The target was a bacterial DUF4440 domain-containing protein.

Target sequence: MQQTDLAPDRTQDIQTLEDLNRHYVRSAEQSDAAWYQEHLAEDFLSSHRDGSIVDRAGFLQRISGPYPGTNLQAVDVQIRLVGELALIHAGFRYKSLDGKWGSGRYTDIYARRQQRWLCVSAHFNRF

Starting minibinder sequence: GYDELVAMLTEFLTAKVKENGATEEEQVFEFAFEFIYQNAKLIAKYDRDKFKDDIIKAVKKLMA

Folding the sequences together gives this model.
């Protein structure tokens, strides 16, 4: 089986999504609603540990308050391109308010819309 | 103002501990996550590090 070279756009897509993931994580810790206003799709939904599903407006509301921890960092990041969708699978670590390290995982789904990657879905679980 | 916010936090945590029979600090810190999400707009008016410190104080006092 012969492999064809990936188009330059796919290499750039991976780099763009890596940058988006870094900003997503940093913006959660810094409560940067403006970043999310720019990068969440209008139809964005997130699934949370408590069983809730939160839309774009609800998510923007939630992240406007202080992140209840510090040193939030993504680990073990894996990005998969599936047509015009991208899936970001990652772990995260943080220092909780009691001084102990906590962890979790997330999956974010981005869709290419109007030549931009917008986050359309997120799922978070904190261990 | 701020003092009222801290009173709201204290009342919320106290009620959640009683309702759930919580015995571990970790459980109470999870209730504090819930308080932040429910009151994020109000909390955002104040110093975030100061409020985090007051969460810690409230949890420690409640679980003493």
């Amino acid at each position: 089986m012969q492999q064809t070279d990936l188009a330059p756009d796919r290499t750039q897509d991976i780099q763009t999504l890596e940058d988006l993931n870094r900003h997503y994580v940093r913006s959660a810790e810094q409560s940067d609603a403006a970043w999310y206003q720019e990068h969440l799709a209008e139809d964005f939904l997130s699934s949370h540990r408590d069983g809730s599903i939160v839309d774009r407006a609800g998510f923007l509301q939630r992240i406007s308050g202080p992140y209840p921890g510090t040193n939030l960092q993504a680990v073990d990041v894996q990005i998969r391109l599936v047509g015009e969708l991208a899936l970001i699978h990652a772990g995260f670590r943080y220092k909780s308010l009691d001084g102990k390290w906590g962890s979790g995982r997330y999956t974010d789904i981005y869709a290419r819309r109007q030549q931009r990657w917008l986050c359309v879905s997120a799922h978070f679980n904190r261990f | 103002g701020y003092d009222e916010l801290v009173a709201m936090l204290t009342e919320f945590l106290t009620a959640k501990v009683k309702e759930n029979g919580a015995t571990e600090e970790e459980q109470v810190f999870e209730f504090a996550f819930e308080f932040i999400y429910q009151n994020a707009k109000l909390i955002a008016k104040y110093d975030r590090d100061k409020f985090k410190d007051d969460i810690i104080k409230a949890v420690k006092k409640l679980m003493a």

All structures and binding outcomes described here were computed predictions, not experimental measurements.

## Round 1: F29Y

F29Y added a hydroxyl to an aromatic ring in the binder's second helix. The starting design, which served as the current lead, had no reliable placement on the target, so F29 had no known partner. Following the edit, the target was predicted to be bound about as well as before. The placement remained uncertain, and the edit was not kept.

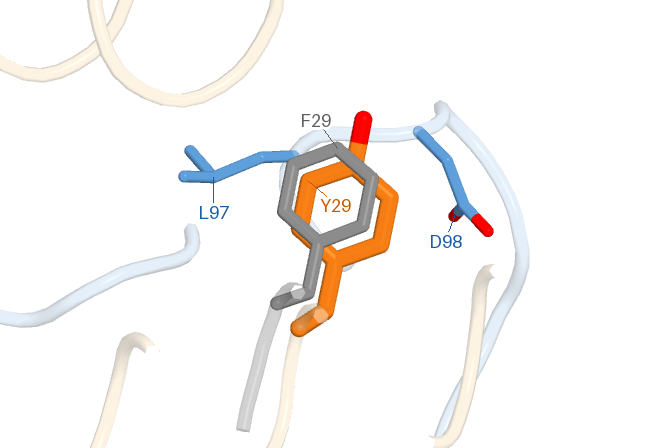
Binder edit F29Y near target L97 and D98, with the old side chain gray, the new one orange and target residues blue. Each close-up shows one of several predicted models, with close polar atoms joined by dashes; the text follows the consensus of the predictions, so the two can differ.

## Round 2: Y37K

Y37K replaced a helix 2 aromatic residue, whose contacts were unknown, with a flexible, positively charged one. This edit was predicted to weaken binding. No dependable complex emerged to show whether the lost ring or the added charge was responsible, and tyrosine stayed.

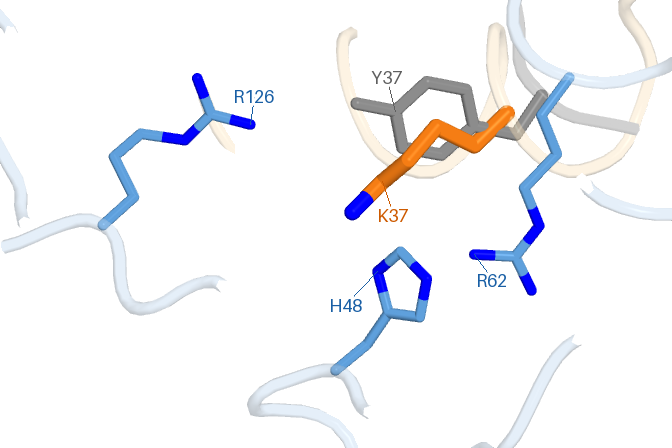
Binder edit Y37K, shown with target H48, R62 and R126.

## Round 3: Y37Q

Y37Q exchanged the same tyrosine, still without an assigned partner, for an uncharged amide. For predicted binding, the edit was roughly neutral, and it was set aside. The binder again lacked a settled position. Since glutamine also removed the ring, lysine's charge seemed the likelier problem in round 2, although this was a tentative inference.

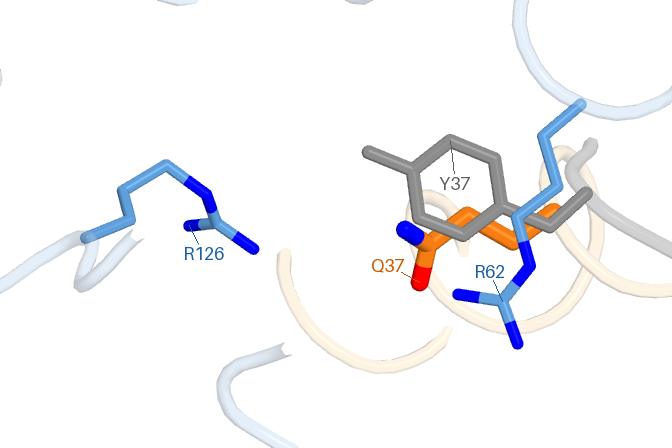
Binder edit Y37Q, shown with target R62 and R126.

## Round 4: I56V

I56V shortened a helix 3 side chain by one carbon while preserving its branched, hydrophobic character. No contacts could be assigned to I56. After the edit, modelled binding was about equal to that of the current lead. Valine did not resolve how the proteins met, and it was not adopted.

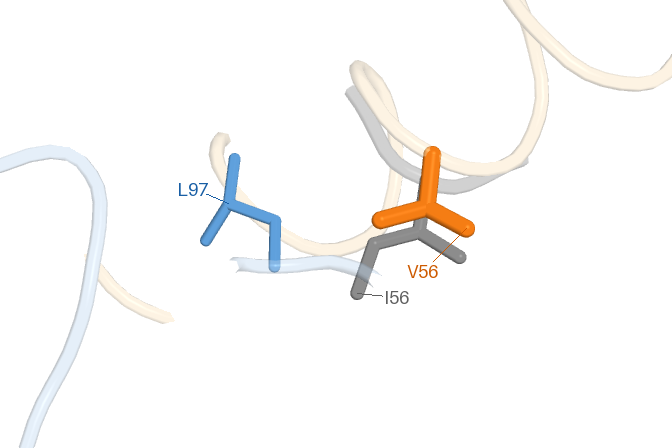
Binder edit I56V, shown with target L97.

## Round 5: A44S

A44S gave a small helix 2 residue, with no established partner, a hydroxyl capable of hydrogen bonding. The edit left predicted binding essentially as it was. The complex was too uncertain to reveal whether that hydroxyl found any use, and alanine was retained.

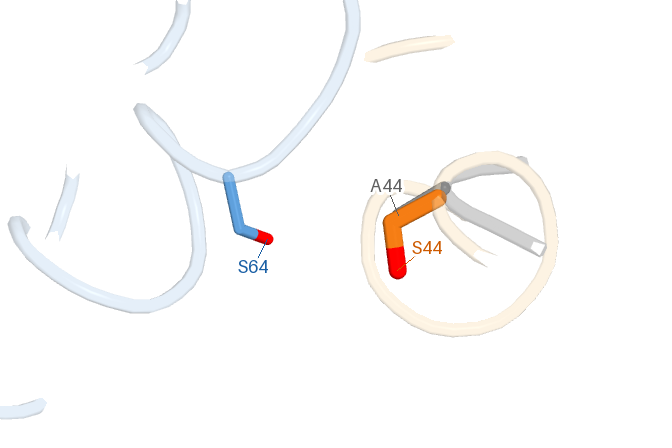
Binder edit A44S, shown with target S64.

## Round 6: R48L

R48L replaced a long, charged side chain in helix 3 with a shorter hydrophobic one. What the arginine touched was unknown. In terms of computed binding, the edit was about neutral and was not carried forward. With neither version convincingly docked, the tie said little about what this position could contribute to a formed interface.

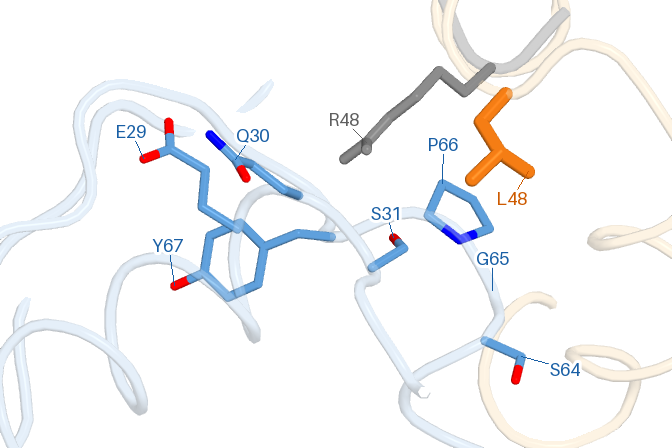
Binder edit R48L, shown with target residues including S31, S64, P66 and Y67.

## Round 7: I55V

I55V trimmed another helix 3 isoleucine whose contacts could not be defined. With valine in place, the target was expected to be bound about as well as by the current lead. This conservative edit left the binder's location unresolved and was not kept.

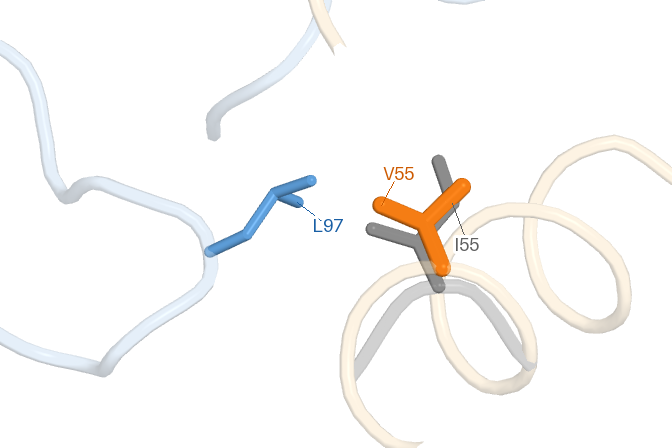
Binder edit I55V, shown with target L97.

## Round 8: A40Y

A40Y put a large aromatic side chain in place of a methyl group in helix 2, where no target contact had been established. The edit weakened predicted binding and was discarded. Tyrosine needs much more room than alanine, so crowding was plausible, but there was no trustworthy complex in which to check.

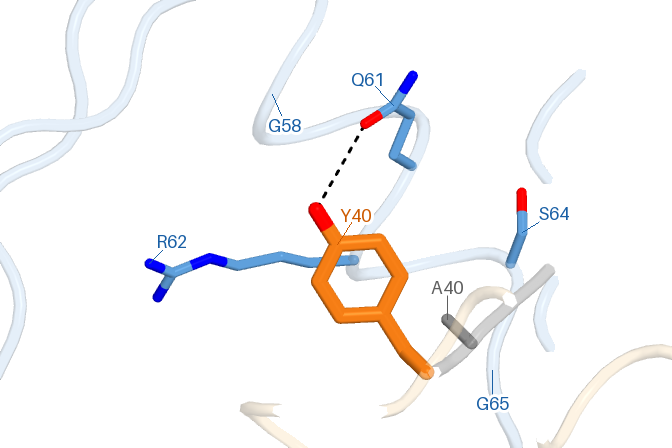
Binder edit A40Y, shown with target G58, Q61, R62, S64 and G65.

## Round 9: I55M

I55M swapped the branched isoleucine in helix 3, still with no known partner, for a longer, more flexible hydrophobic residue. As far as modelled binding went, the edit was detrimental. Neither version offered reliable contacts to explain the loss, and the starting design remained the current lead.

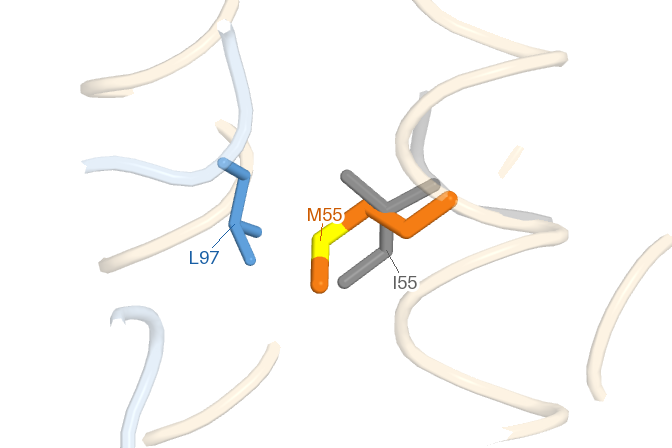
Binder edit I55M, shown with target L97.

## Round 10: F33I

F33I replaced a flat aromatic ring in helix 2 with a smaller, branched aliphatic side chain. F33 had no assignable contacts. Following the edit, the target was predicted to be bound better, and this design became the current lead.

The binder now took up a credible position, with I33 resting against target P68. Proline's ring offers a compact nonpolar surface, and isoleucine may have fitted it in a way that let the rest of the helix settle.

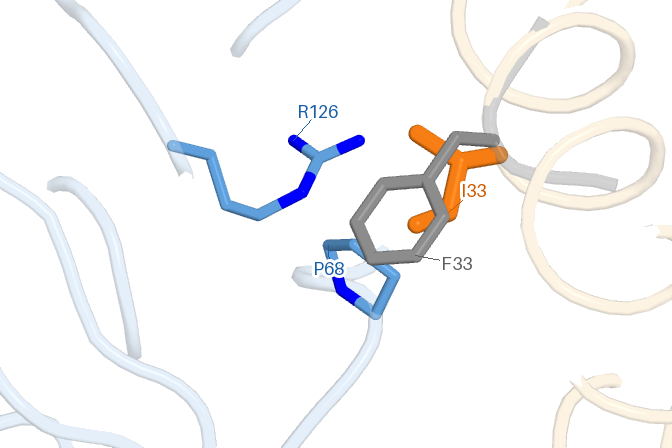
Binder edit F33I, shown with target P68 and R126.

## Round 11: A40Y

A40Y was tried again, now alongside I33. In the current lead, binder A40 lay against target R62. The edit sharply weakened predicted binding and was rejected. The binder also lost its defined placement. A site close enough for a methyl group to touch the target probably had no room for tyrosine, consistent with round 8.

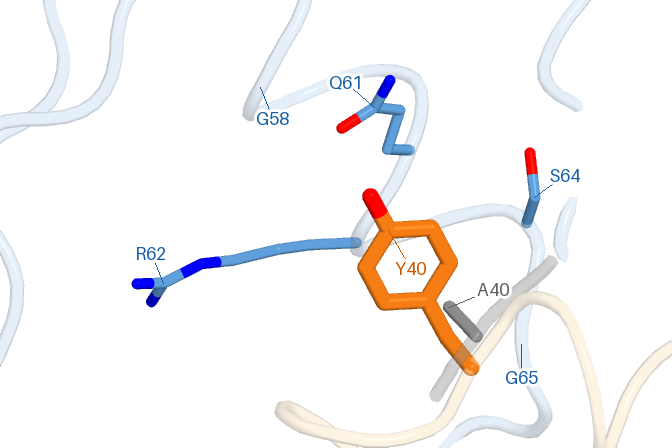
Binder edit A40Y in the I33 background, shown with target G58, Q61, R62, S64 and G65.

## Round 12: A44D

A44D introduced a short acidic side chain where alanine had only grazed target S64. For predicted binding, the edit was detrimental, and it was dropped. The docking became uncertain again. A carboxylate is costly to remove from water without a suitable partner, and aspartate also favors helices less than alanine does. Either could have contributed.

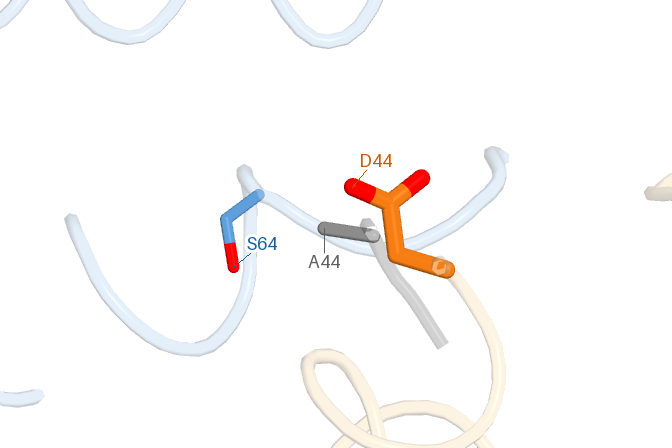
Binder edit A44D, shown with target S64.

## Round 13: I56M

I56M lengthened a helix 3 residue that made only marginal contact with target L97. After this edit, modelled binding was worse than for the current lead, so isoleucine stayed. The complex was no longer well defined. That faint original contact did not explain the loss, though methionine may have disturbed packing within the binder.

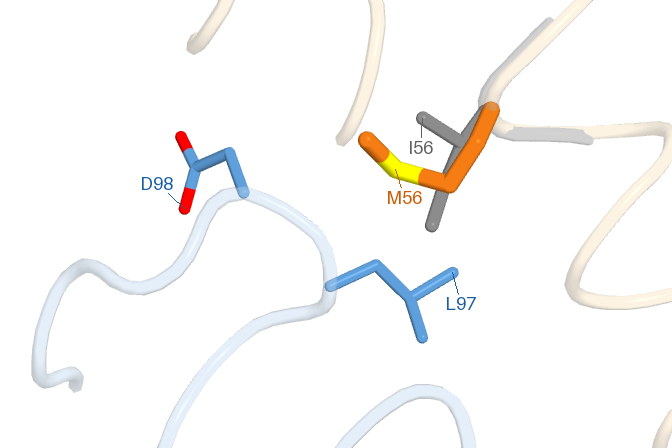
Binder edit I56M, shown with target L97 and D98.

## Round 14: E26L

E26L replaced an acidic helix 2 residue with a hydrophobic one. The glutamate had no persistent contact with the target. The edit greatly weakened computed binding and was discarded. No reliable placement survived, a result the contacts could not account for. A residue could evidently matter without steadily touching the target, perhaps through overall charge or by keeping an exposed surface polar.

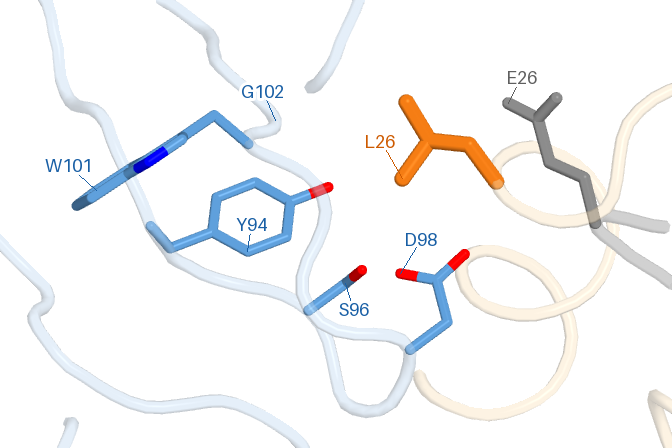
Binder edit E26L, shown with target Y94, S96, D98, W101 and G102.

## Round 15: A44E

A44E placed a longer acidic residue at the position that brushed target S64. As far as predicted binding went, the edit was detrimental, and it was not kept. The binder's position again became unclear. Glutamate suits helices well, so charge or added bulk offered a better shared explanation for this result and A44D than helix destabilization did. Small, uncharged serine had been tolerated, although only in the poorly docked starting design.

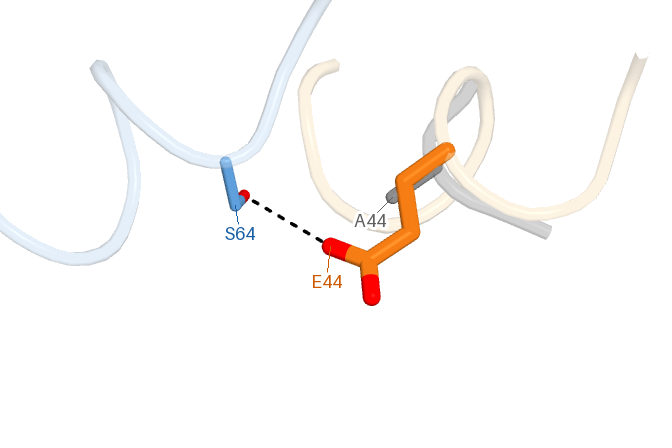
Binder edit A44E, shown with target S64.

## Round 16: I55M

I55M was revisited in the current lead, where I55 packed against target L97. Following the edit, the target was predicted to be bound about as well as before. Methionine made only glancing contact with L97 and was not adopted. Close packing here apparently was not decisive, and the contrast with round 9 showed that an edit's effect could depend on the surrounding sequence.

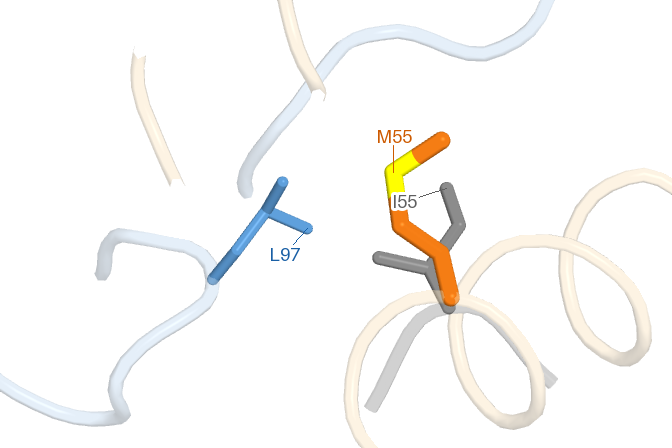
Binder edit I55M in the I33 background, shown with target L97.

## Round 17: K41H

K41H exchanged a flexible, positively charged helix 2 side chain for a compact, mostly neutral ring. The lysine had leaned against target Q61. The edit greatly strengthened predicted binding, and the design carrying I33 and H41 became the current lead.

Histidine preserved the contact with Q61, while binder A44 now packed against target S64. The shorter side chain may have allowed the helix to sit closer. Removing a positive charge near target R62 could also have helped, but the two effects were not separated.

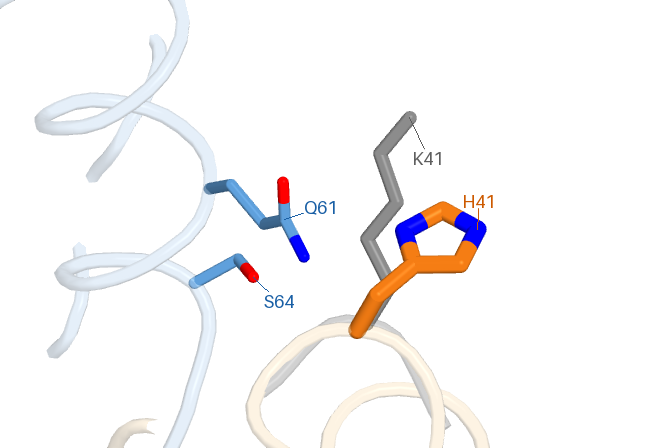
Binder edit K41H, shown with target Q61 and S64.

## Round 18: A40G

A40G removed the methyl group that rested on target R62. For modelled binding, the edit was beneficial, and it was carried forward.

The backbone of G40 formed a hydrogen bond with the backbone of target G65. Binder I36 also gained packing against G65, and the main chain at binder Q38 and H41 hydrogen-bonded to target Q61. Glycine usually destabilizes a helix, but here the closer approach it probably allowed seemed to outweigh that cost. The trend from tyrosine through alanine to glycine suggested that this site had very little room.

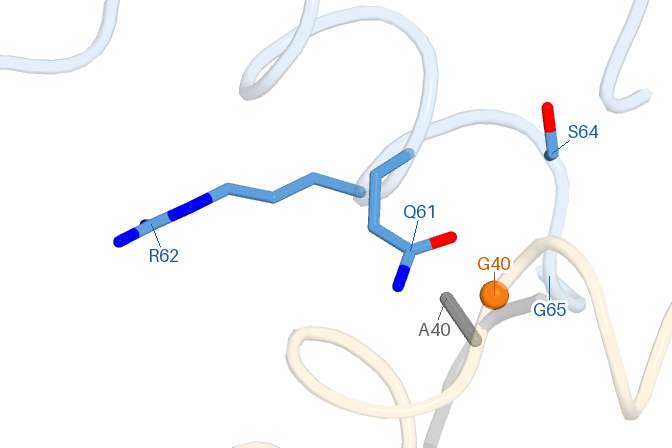
Binder edit A40G, shown with target Q61, R62, S64 and G65.

## The final design and the target's preferences

The best design combined F33I+K41H+A40G. It had a confidently modelled interface and was predicted to bind far better than the starting design.

Final sequence: GYDELVAMLTEFLTAKVKENGATEEEQVFEFAIEFIYQNGHLIAKYDRDKFKDDIIKAVKKLMA

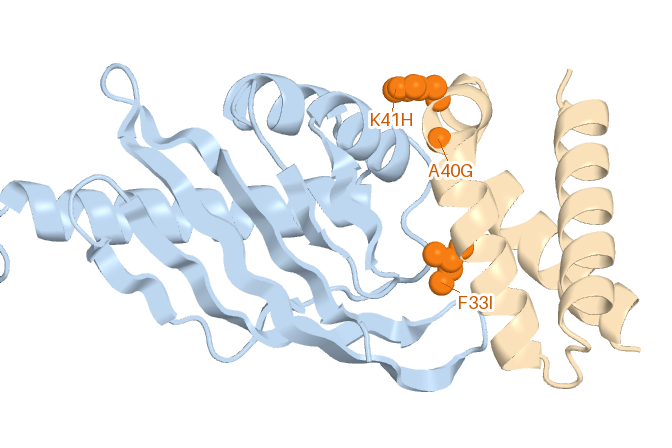
The final complex, with the target pale blue, the binder pale orange and side chains that differ from the start as orange spheres.

The predictions favored a close fit of binder helix 2 against the target segment from Q61 to P68, where a helix runs into a proline-rich loop. The preferred residues were a compact hydrophobe at binder position 33 for target P68, glycine at 40 for backbone pairing with target G65, and histidine at 41, which both packed against and hydrogen-bonded to target Q61. A small, uncharged residue at 44 suited target S64.

Unchanged residues completed the modelled interface, although their individual importance was less certain. Binder I36 and I43 supplied nonpolar surface for target P66, and binder Y37 lay against target R62. Binder F29 and I55 covered target L97, with F29 also reaching D98. The acidic binder E30 formed salt bridges with target R49 and R126. From helix 3, the long, basic R48 and K52 both packed against target P66 and hydrogen-bonded to the target backbone, R48 at S64 and K52 at Y67 and G69.

The predictions disfavored bulk at binder position 40, acidic residues at 44, leucine in place of E26, methionine at 56 and, on weaker evidence, lysine at 37. Overall, they favored compact side chains along the middle of helix 2, apparently because these let the binder's backbone come close enough to hydrogen-bond with the target.